Engineer: The target is a TIGR02301 family protein from Rhodocyclales.

Target sequence: MLRVTTLRASLVTLLILFGAGQAGAVEDTLAQAVTEFGTLNGVVLACKQHALTARMREIMVDTVPKERNVGELFETATSKSFLDFGAAGKACPDGKRLAEDIELGRSKLQKAVGQGT

Starting minibinder: DSEGERIFAKFMESQELLEDVNPNSKDLEEFLERLKELIDTVKDPDLKILFTHNYKKFAAALKKMKEKQ

The two are predicted to dock like this:
């Protein structure tokens, strides 16, 4: 037969673990959206779609928190993708397709920011 | 945080350096020279660390390209 005292101790322990586990969920969603957007930006840069990459920077300024870590994450993802695309030797995607992917990325960024506010 | 916002803006601006760079050995050599100059002149320690990390990444990619010929 379980004791009432044992149940109270278990509840306190669960609250500590629960609080620690939930703190990162919002940041992970934004980090994922920013990383994906930066990855797309690297391809856009490698393919010399200057108007599209300029628009992507505008989207970043207009949607995400203007914080050091967010900017760093975007830049790091961009640089990695640029180099990876060049190494892969793939044909450049069509500009219309890139523009469509940029629109989807903007929507994902907006959702991630809204969930964090 | 105005310092965070300033650094964010510098990250957005730094990508303009790649607009005239193709991911090939010649363009990467020229880009690395410009990036080294930025590392030497930038005063913000966080940007210096970022640019140094990117320099290392781009230099490794260039080395691999040269080994393939």
């Amino acid at each position: 037969m379980l004791r009432v005292t044992t149940l109270r101790a278990s509840l306190v322990t669960l609250l500590i673990l629960f609080g620690a586990g939930q703190a990162g969920a919002v940041e992970d969603t934004l980090a994922q959206a920013v990383t994906e957007f930066g990855t797309l930006n690297g391809v856009v840069l490698a393919c010399k779609q200057h108007a599209l990459t300029a628009r992507m920077r505008e989207i970043m300024v207009d949607t995400v928190p203007k914080e050091r870590n967010v900017g760093e994450l975007f830049e790091t993802a961009t640089s990695k993708s640029f180099l990876d695309f060049g190494a892969a030797g793939k044909a450049c995607p069509d500009g219309k397709r890139l523009a469509e992917d940029i629109e989807l990325g903007r929507s994902k960024l907006q959702k991630a920011v809204g969930q964090g506010t | 945080d105005s310092e965070g916002e300033r650094i964010f803006a510098k990250f957005m601006e730094s990508q303009e350096l790649l607009e005239d760079v193709n991911p090939n050995s010649k363009d990467l050599e020229e880009f690395l020279e410009r990036l080294k100059e930025l590392i030497d002149t930038v005063k913000d320690p966080d940007l210096k660390i970022l640019f140094t990390h990117n320099y290392k990444k781009f230099a490794a990619a260039l080395k691999k390209m040269k080994e393939k010929q």

Analyst: All the structures and binding effects discussed here are computed predictions, not measurements.

Engineer: What does E16K, in the binder's first helix, do?

Analyst: It is expected to help, and becomes the running best. Binder Glu16 forms a salt bridge with target Arg57, whereas lysine lies against that arginine with the two positive charges close together. Binder Pro23 also gains contact with target Ala46. Trading attraction for repulsion is normally unfavorable, so the local contacts don't explain the gain.

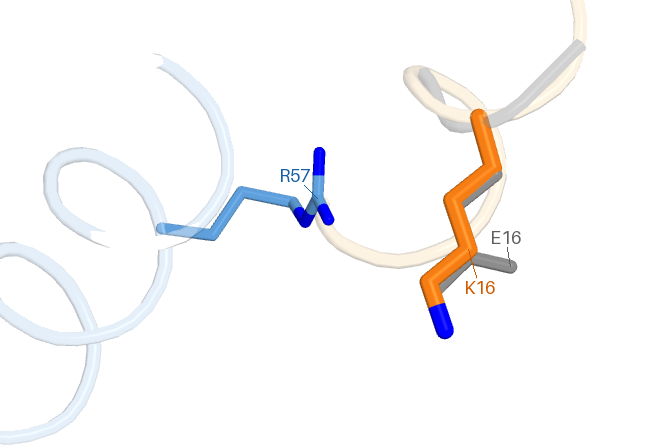
E16K beside target Arg57, with the old side chain in gray, the new one in orange and the target in blue. Dashes in these pictures mark polar contacts in a single prediction; the text goes by what most predictions agree on, which may be fewer bonds.

Engineer: Keeping Lys16, what about F11Q/M12I in the same helix?

Analyst: Predicted binding is improved, and both replacements carry forward. Binder Phe11 rests on target Gly71, Glu72 and Glu75; glutamine keeps the Gly71 contact and hydrogen-bonds to the backbone of target Arg68. Binder Ile12 retains methionine's contacts with target Met60 and Phe74 and adds Arg57. A polar group may suit the first site and a branched hydrophobic one the second, but their contributions can't be separated.

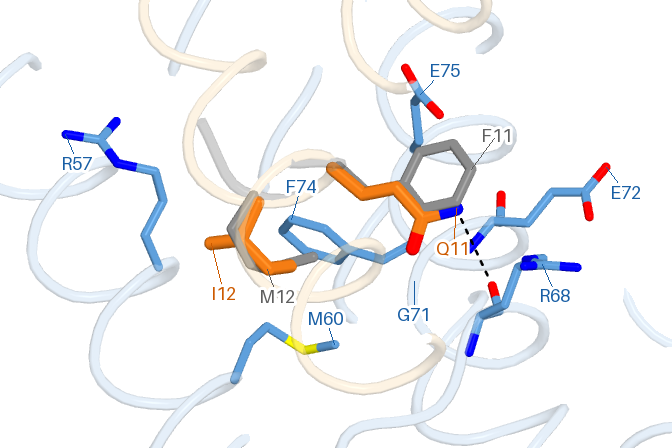
F11Q/M12I with target Arg57, Met60, Arg68, Gly71, Glu72, Phe74 and Glu75.

Engineer: How does F8E/K57L fare, in the first and third helices?

Analyst: This mutant is predicted to bind far worse. Binder Phe8 nestles among target Met60, Val61, Val64, Lys66, Glu67 and Gly71, of which glutamate keeps only Val61 and Lys66. Binder Leu57 loses lysine's hydrogen bond to target Ser79. The binder shifts, and its Ile12 leaves target Met60 and Phe74. Putting a charge into a largely hydrophobic site is a likely cause, though K57L may contribute.

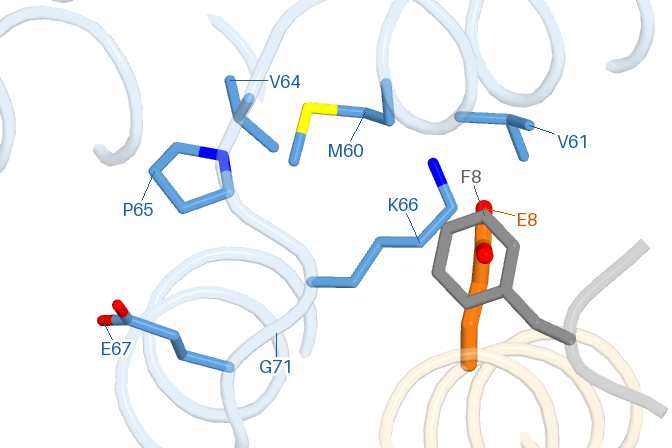
F8E with target Met60, Val61, Val64, Lys66, Glu67 and Gly71.

Engineer: And L18I, toward the end of the first helix?

Analyst: Predicted binding is essentially unchanged, so leucine stays. Either side chain sits against target Leu45 and Phe82, which suggests that this hydrophobic patch tolerates a change in branching.

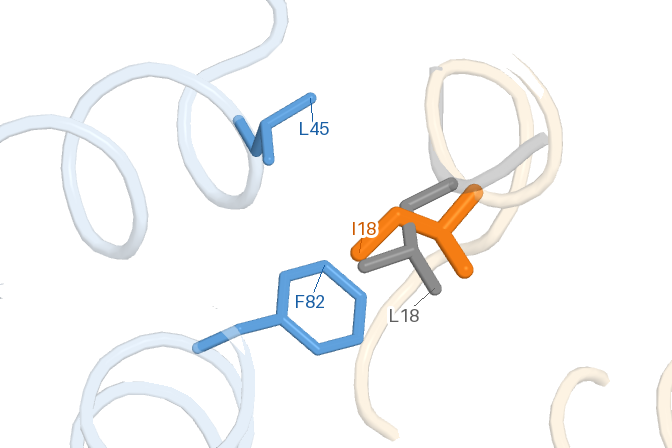
L18I with target Leu45 and Phe82.

Engineer: What happens with A9Y/M65I, in the first and third helices?

Analyst: It is expected to make little difference and isn't kept. Binder Tyr9 reaches target Val61 and Lys66, where alanine has no lasting contact. Binder position 65 has no consistent partner as either methionine or isoleucine. Touching more of the target brings no net gain here.

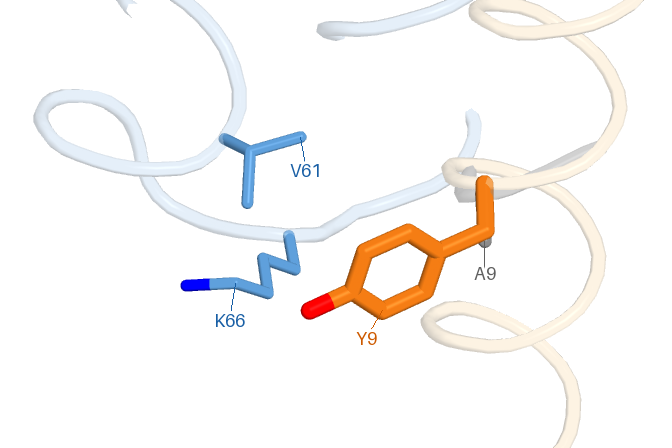
A9Y with target Val61 and Lys66.

Engineer: What about Q11L/N22E, in the first helix and the loop after it?

Analyst: Predicted binding is sharply reduced. Binder Leu11 lies against target Gly71, Glu72 and Glu75, but its side chain cannot make glutamine's hydrogen bond to the Arg68 backbone. Binder Glu22 forms a salt bridge with target Lys48, which asparagine only grazes. Elsewhere, binder Glu3 and Lys57 lose their links to target Arg68 and Ser79, respectively. The lost polar contacts may outweigh the gains, though neither replacement can be blamed alone.

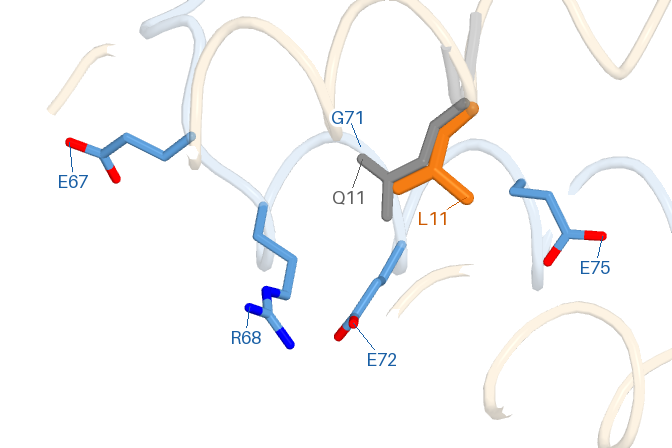
Q11L with target Arg68, Gly71, Glu72 and Glu75.

Engineer: How about H53K/K57M, both in the third helix?

Analyst: The mutant is predicted to bind about as well as the running best, which stays. Unlike histidine, binder Lys53 engages the target, forming a salt bridge with Glu72 and a hydrogen bond with Thr76. Binder Met57 gives up the hydrogen bond to target Ser79 but leans on Ser79 and Leu83. These effects may cancel, or each may be small.

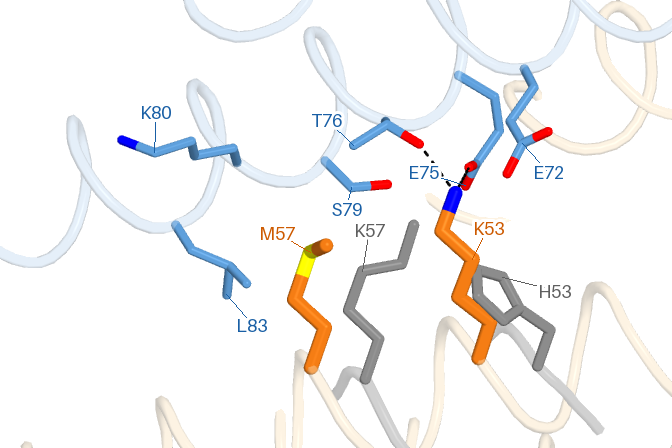
H53K/K57M with target Glu72, Thr76, Ser79 and Leu83.

Engineer: What does V21N/P23Y do in the loop after the first helix?

Analyst: It is expected to hurt badly. Binder Val21 touches target Phe82 and shares a backbone hydrogen bond with Lys48, while binder Pro23 fits against target Ala46, Phe82 and Gly86. The new asparagine only brushes Lys48, and the tyrosine finds no stable partner. The binder shifts, and its Phe8 loses target Met60. The compact, nonpolar pair probably helps seat this end of the binder, with proline also stiffening the loop.

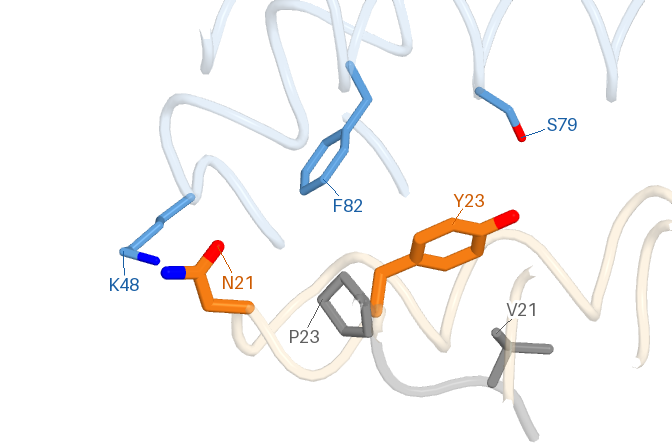
V21N/P23Y with target Lys48, Ser79 and Phe82, the old binder overlaid on the new pose.

Engineer: And G4N/I7L, early in the first helix?

Analyst: This is expected to be a weaker binder. Binder Asn4 meets target Arg68, which glycine only skims, and binder position 7 contacts that arginine as either isoleucine or leucine. Further along, binder Gln11 trades its bond to the Arg68 backbone for hydrogen bonds to target Glu72 and Glu75, and binder Leu18 loses target Phe82. The pair may alter how the helix settles.

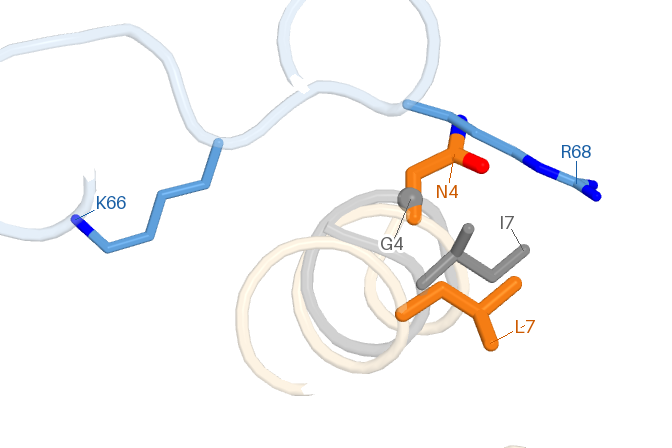
G4N/I7L with target Lys66 and Arg68.

Engineer: What comes of E3D/F8K, also in the first helix?

Analyst: It is predicted to bind much worse. No reliable bound arrangement emerges, so the new contacts are unknown. In the running best, binder Glu3 forms a salt bridge with target Arg68, and binder Phe8 fills the site around target Met60 and Val61. Aspartate shortens the acid's reach, and lysine replaces a ring with a charge. As with the F8E mutant, that suggests a need for hydrophobic bulk at position 8 without isolating it.

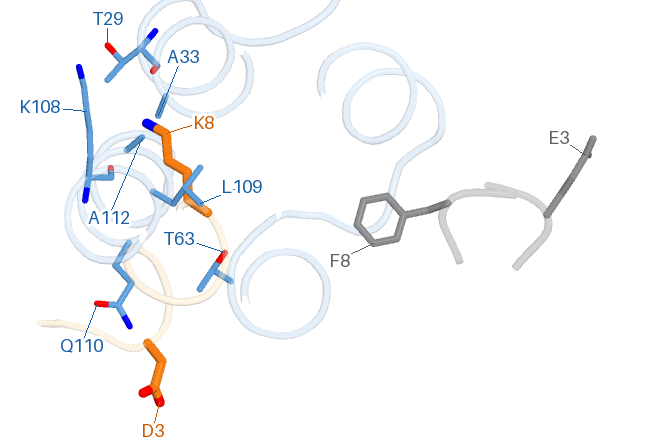
E3D/F8K overlaid on the earlier design's pose, with target residues including Thr29, Ala33, Thr63 and Lys108.

Engineer: How does Q11K/E19S do, along that same helix?

Analyst: Predicted binding is reduced. Binder Lys11 gains salt bridges to target Glu72 and Glu75 but lacks the hydrogen bond to the Arg68 backbone. Binder Ser19 keeps a backbone hydrogen bond with target Lys48, yet loses glutamate's salt bridge to target Arg57 and its contacts with His50 and Thr53. Losses at either position could outweigh the new charge pairs.

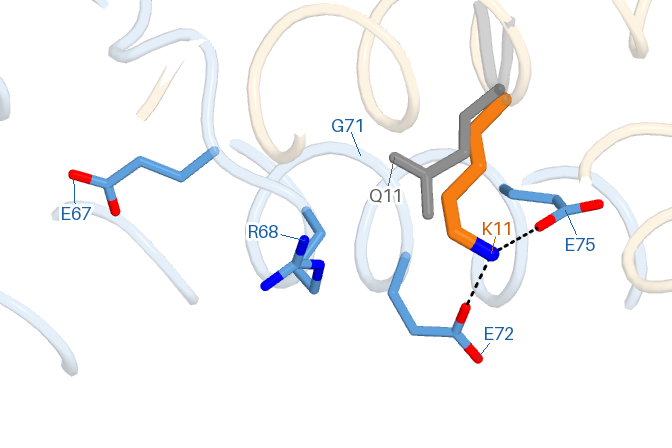
Q11K with target Arg68, Gly71, Glu72 and Glu75.

Engineer: What about Q15I/L50D, in the first and third helices?

Analyst: A much weaker binder is expected. Binder Gln15 lies against target Glu75 and Thr78, while isoleucine meets Phe74 and Glu75. Binder Leu50 hardly reaches the target, but aspartate there puts a negative charge near target Glu72. The links from binder Glu3 and Lys57 to target Arg68 and Ser79 also disappear. Repulsion at this acidic patch is plausible, as is a cost from removing the polar glutamine.

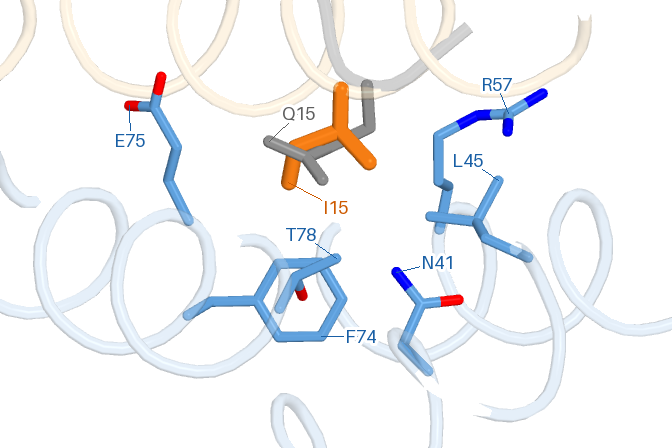
Q15I with target Asn41, Leu45, Arg57, Phe74, Glu75 and Thr78.

Engineer: And A9Y/A61G, again in the first and third helices?

Analyst: This mutant is predicted to bind better and becomes the running best. Binder Tyr9 adds contacts with target Val61 and Lys66 that alanine lacks. Binder Gly61 largely gives up alanine's contact with target Leu83. Target Ser79 gains contact with binder Phe58 and loses its hydrogen bond to binder Lys57. Tyr9 makes the same contacts in A9Y/M65I with no net benefit, so it can't take sole credit; glycine may let the third helix settle differently.

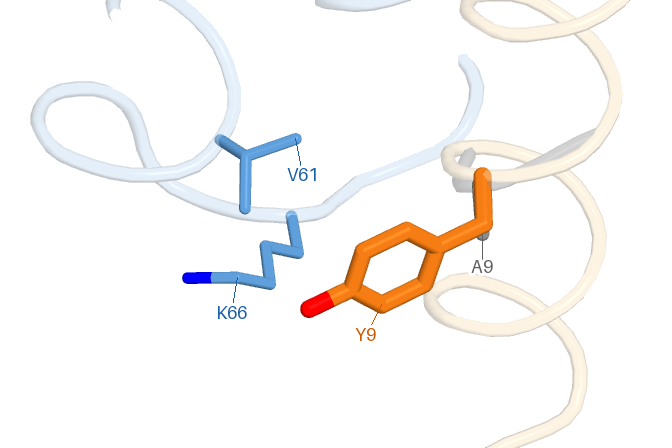
A9Y with target Val61 and Lys66.

Engineer: With those two kept, what does K68A do at the end of the third helix?

Analyst: No real change in binding is predicted, and lysine stays. Neither side chain makes lasting contact with the target, which probably explains the indifference.

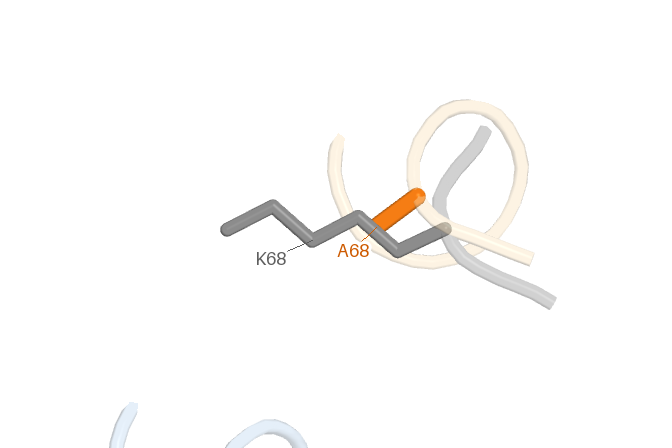
K68A, with no target residue near enough to be drawn.

Engineer: What if it is combined as L18I/K68A?

Analyst: Predicted binding remains level with the running best, and the pair is left out. Binder Ile18 covers target Leu45 and Phe82 as leucine does, while binder position 68 stays off the interface.

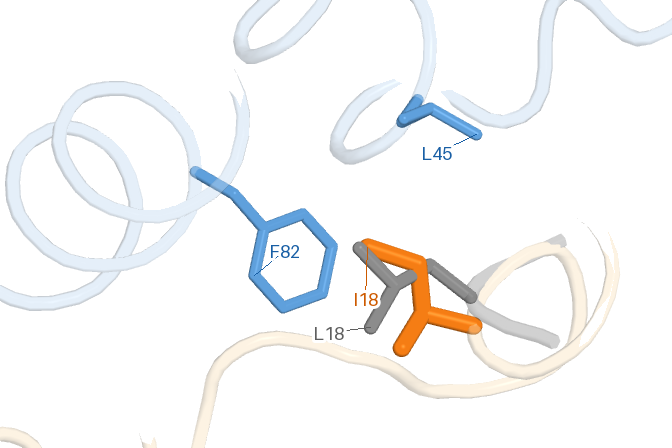
L18I with target Leu45 and Phe82.

Engineer: How does L18I/N54R fare, in the first and third helices?

Analyst: It is expected neither to help nor to hurt, so it isn't adopted. Here binder Ile18 keeps target Phe82 but loses Leu45. Binder Arg54 replaces asparagine's hydrogen bond to target Glu75 with a salt bridge. Binder Gln15 gains hydrogen bonds to target Asn41 and Thr78, while binder Ser14 and Val21 lose theirs to target Glu75 and Lys48. The exchanges appear to balance.

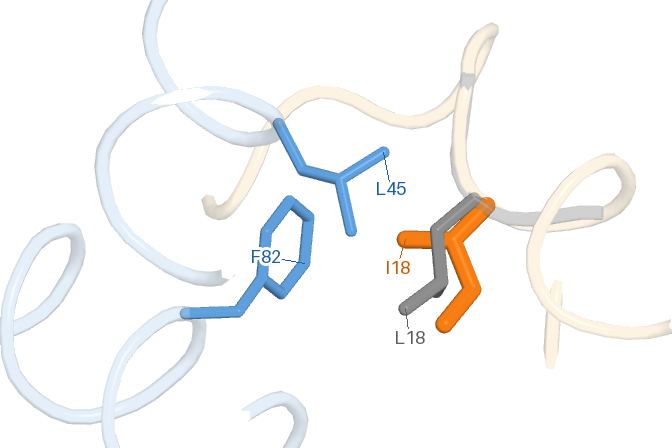
L18I beside target Leu45 and Phe82.

Engineer: And N54R by itself?

Analyst: Predicted binding is again about the same, and asparagine stays. Binder Arg54 forms the salt bridge with target Glu75, but binder Ser14 and Gln15 lose their contacts with that glutamate. Arginine may simply displace its existing partners.

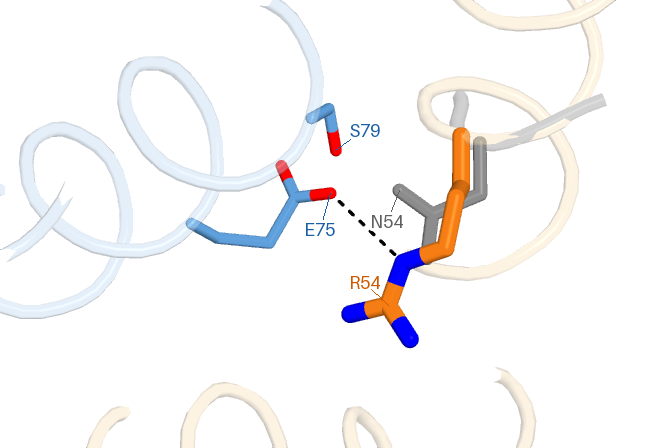
N54R with target Glu75 and Ser79.

Engineer: Which design is best overall?

Analyst: The one carrying A9Y/F11Q/M12I/E16K/A61G, which is predicted to bind far better than the start, with a confidently modelled interface.

Final sequence: DSEGERIFYKQIESQKLLEDVNPNSKDLEEFLERLKELIDTVKDPDLKILFTHNYKKFAAGLKKMKEKQ

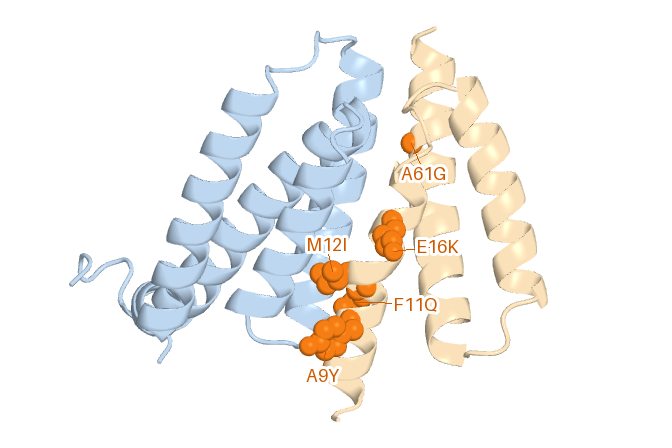
The whole final complex, with the target in pale blue, the binder in pale orange and side chains that differ from the start as orange spheres.

Engineer: What does this target want from a binder?

Analyst: The predictions favor a first helix with hydrophobic anchors: binder Phe8 against target Met60, Val61 and Val64, binder Ile12 against target Met60 and Phe74, and leucine or isoleucine at binder position 18 against target Phe82. Polar contacts flank them, from binder Glu3 and Gln11 to target Arg68, binder Ser14 and Gln15 to target Glu75, and binder Glu19 to target Arg57. Lysine is favored over glutamate at binder position 16, for unclear reasons, and binder Tyr9 is favored together with Gly61.

Beyond that helix, the predictions favor the binder's compact Val21 and Pro23, with its Leu28 and Phe58, covering the patch around target Phe82 and Leu83. Binder position 54 accepts asparagine or arginine.

They disfavor a charge at binder position 8, replacing the loop's valine and proline, and placing an acid near target Glu72. Mutants that replace binder Gln11, Gln15, Glu19 or the Gly4 and Ile7 pair are also predicted to bind worse, though all these warnings rest on paired replacements. New salt bridges bring no predicted gain here when existing contacts are lost along the way.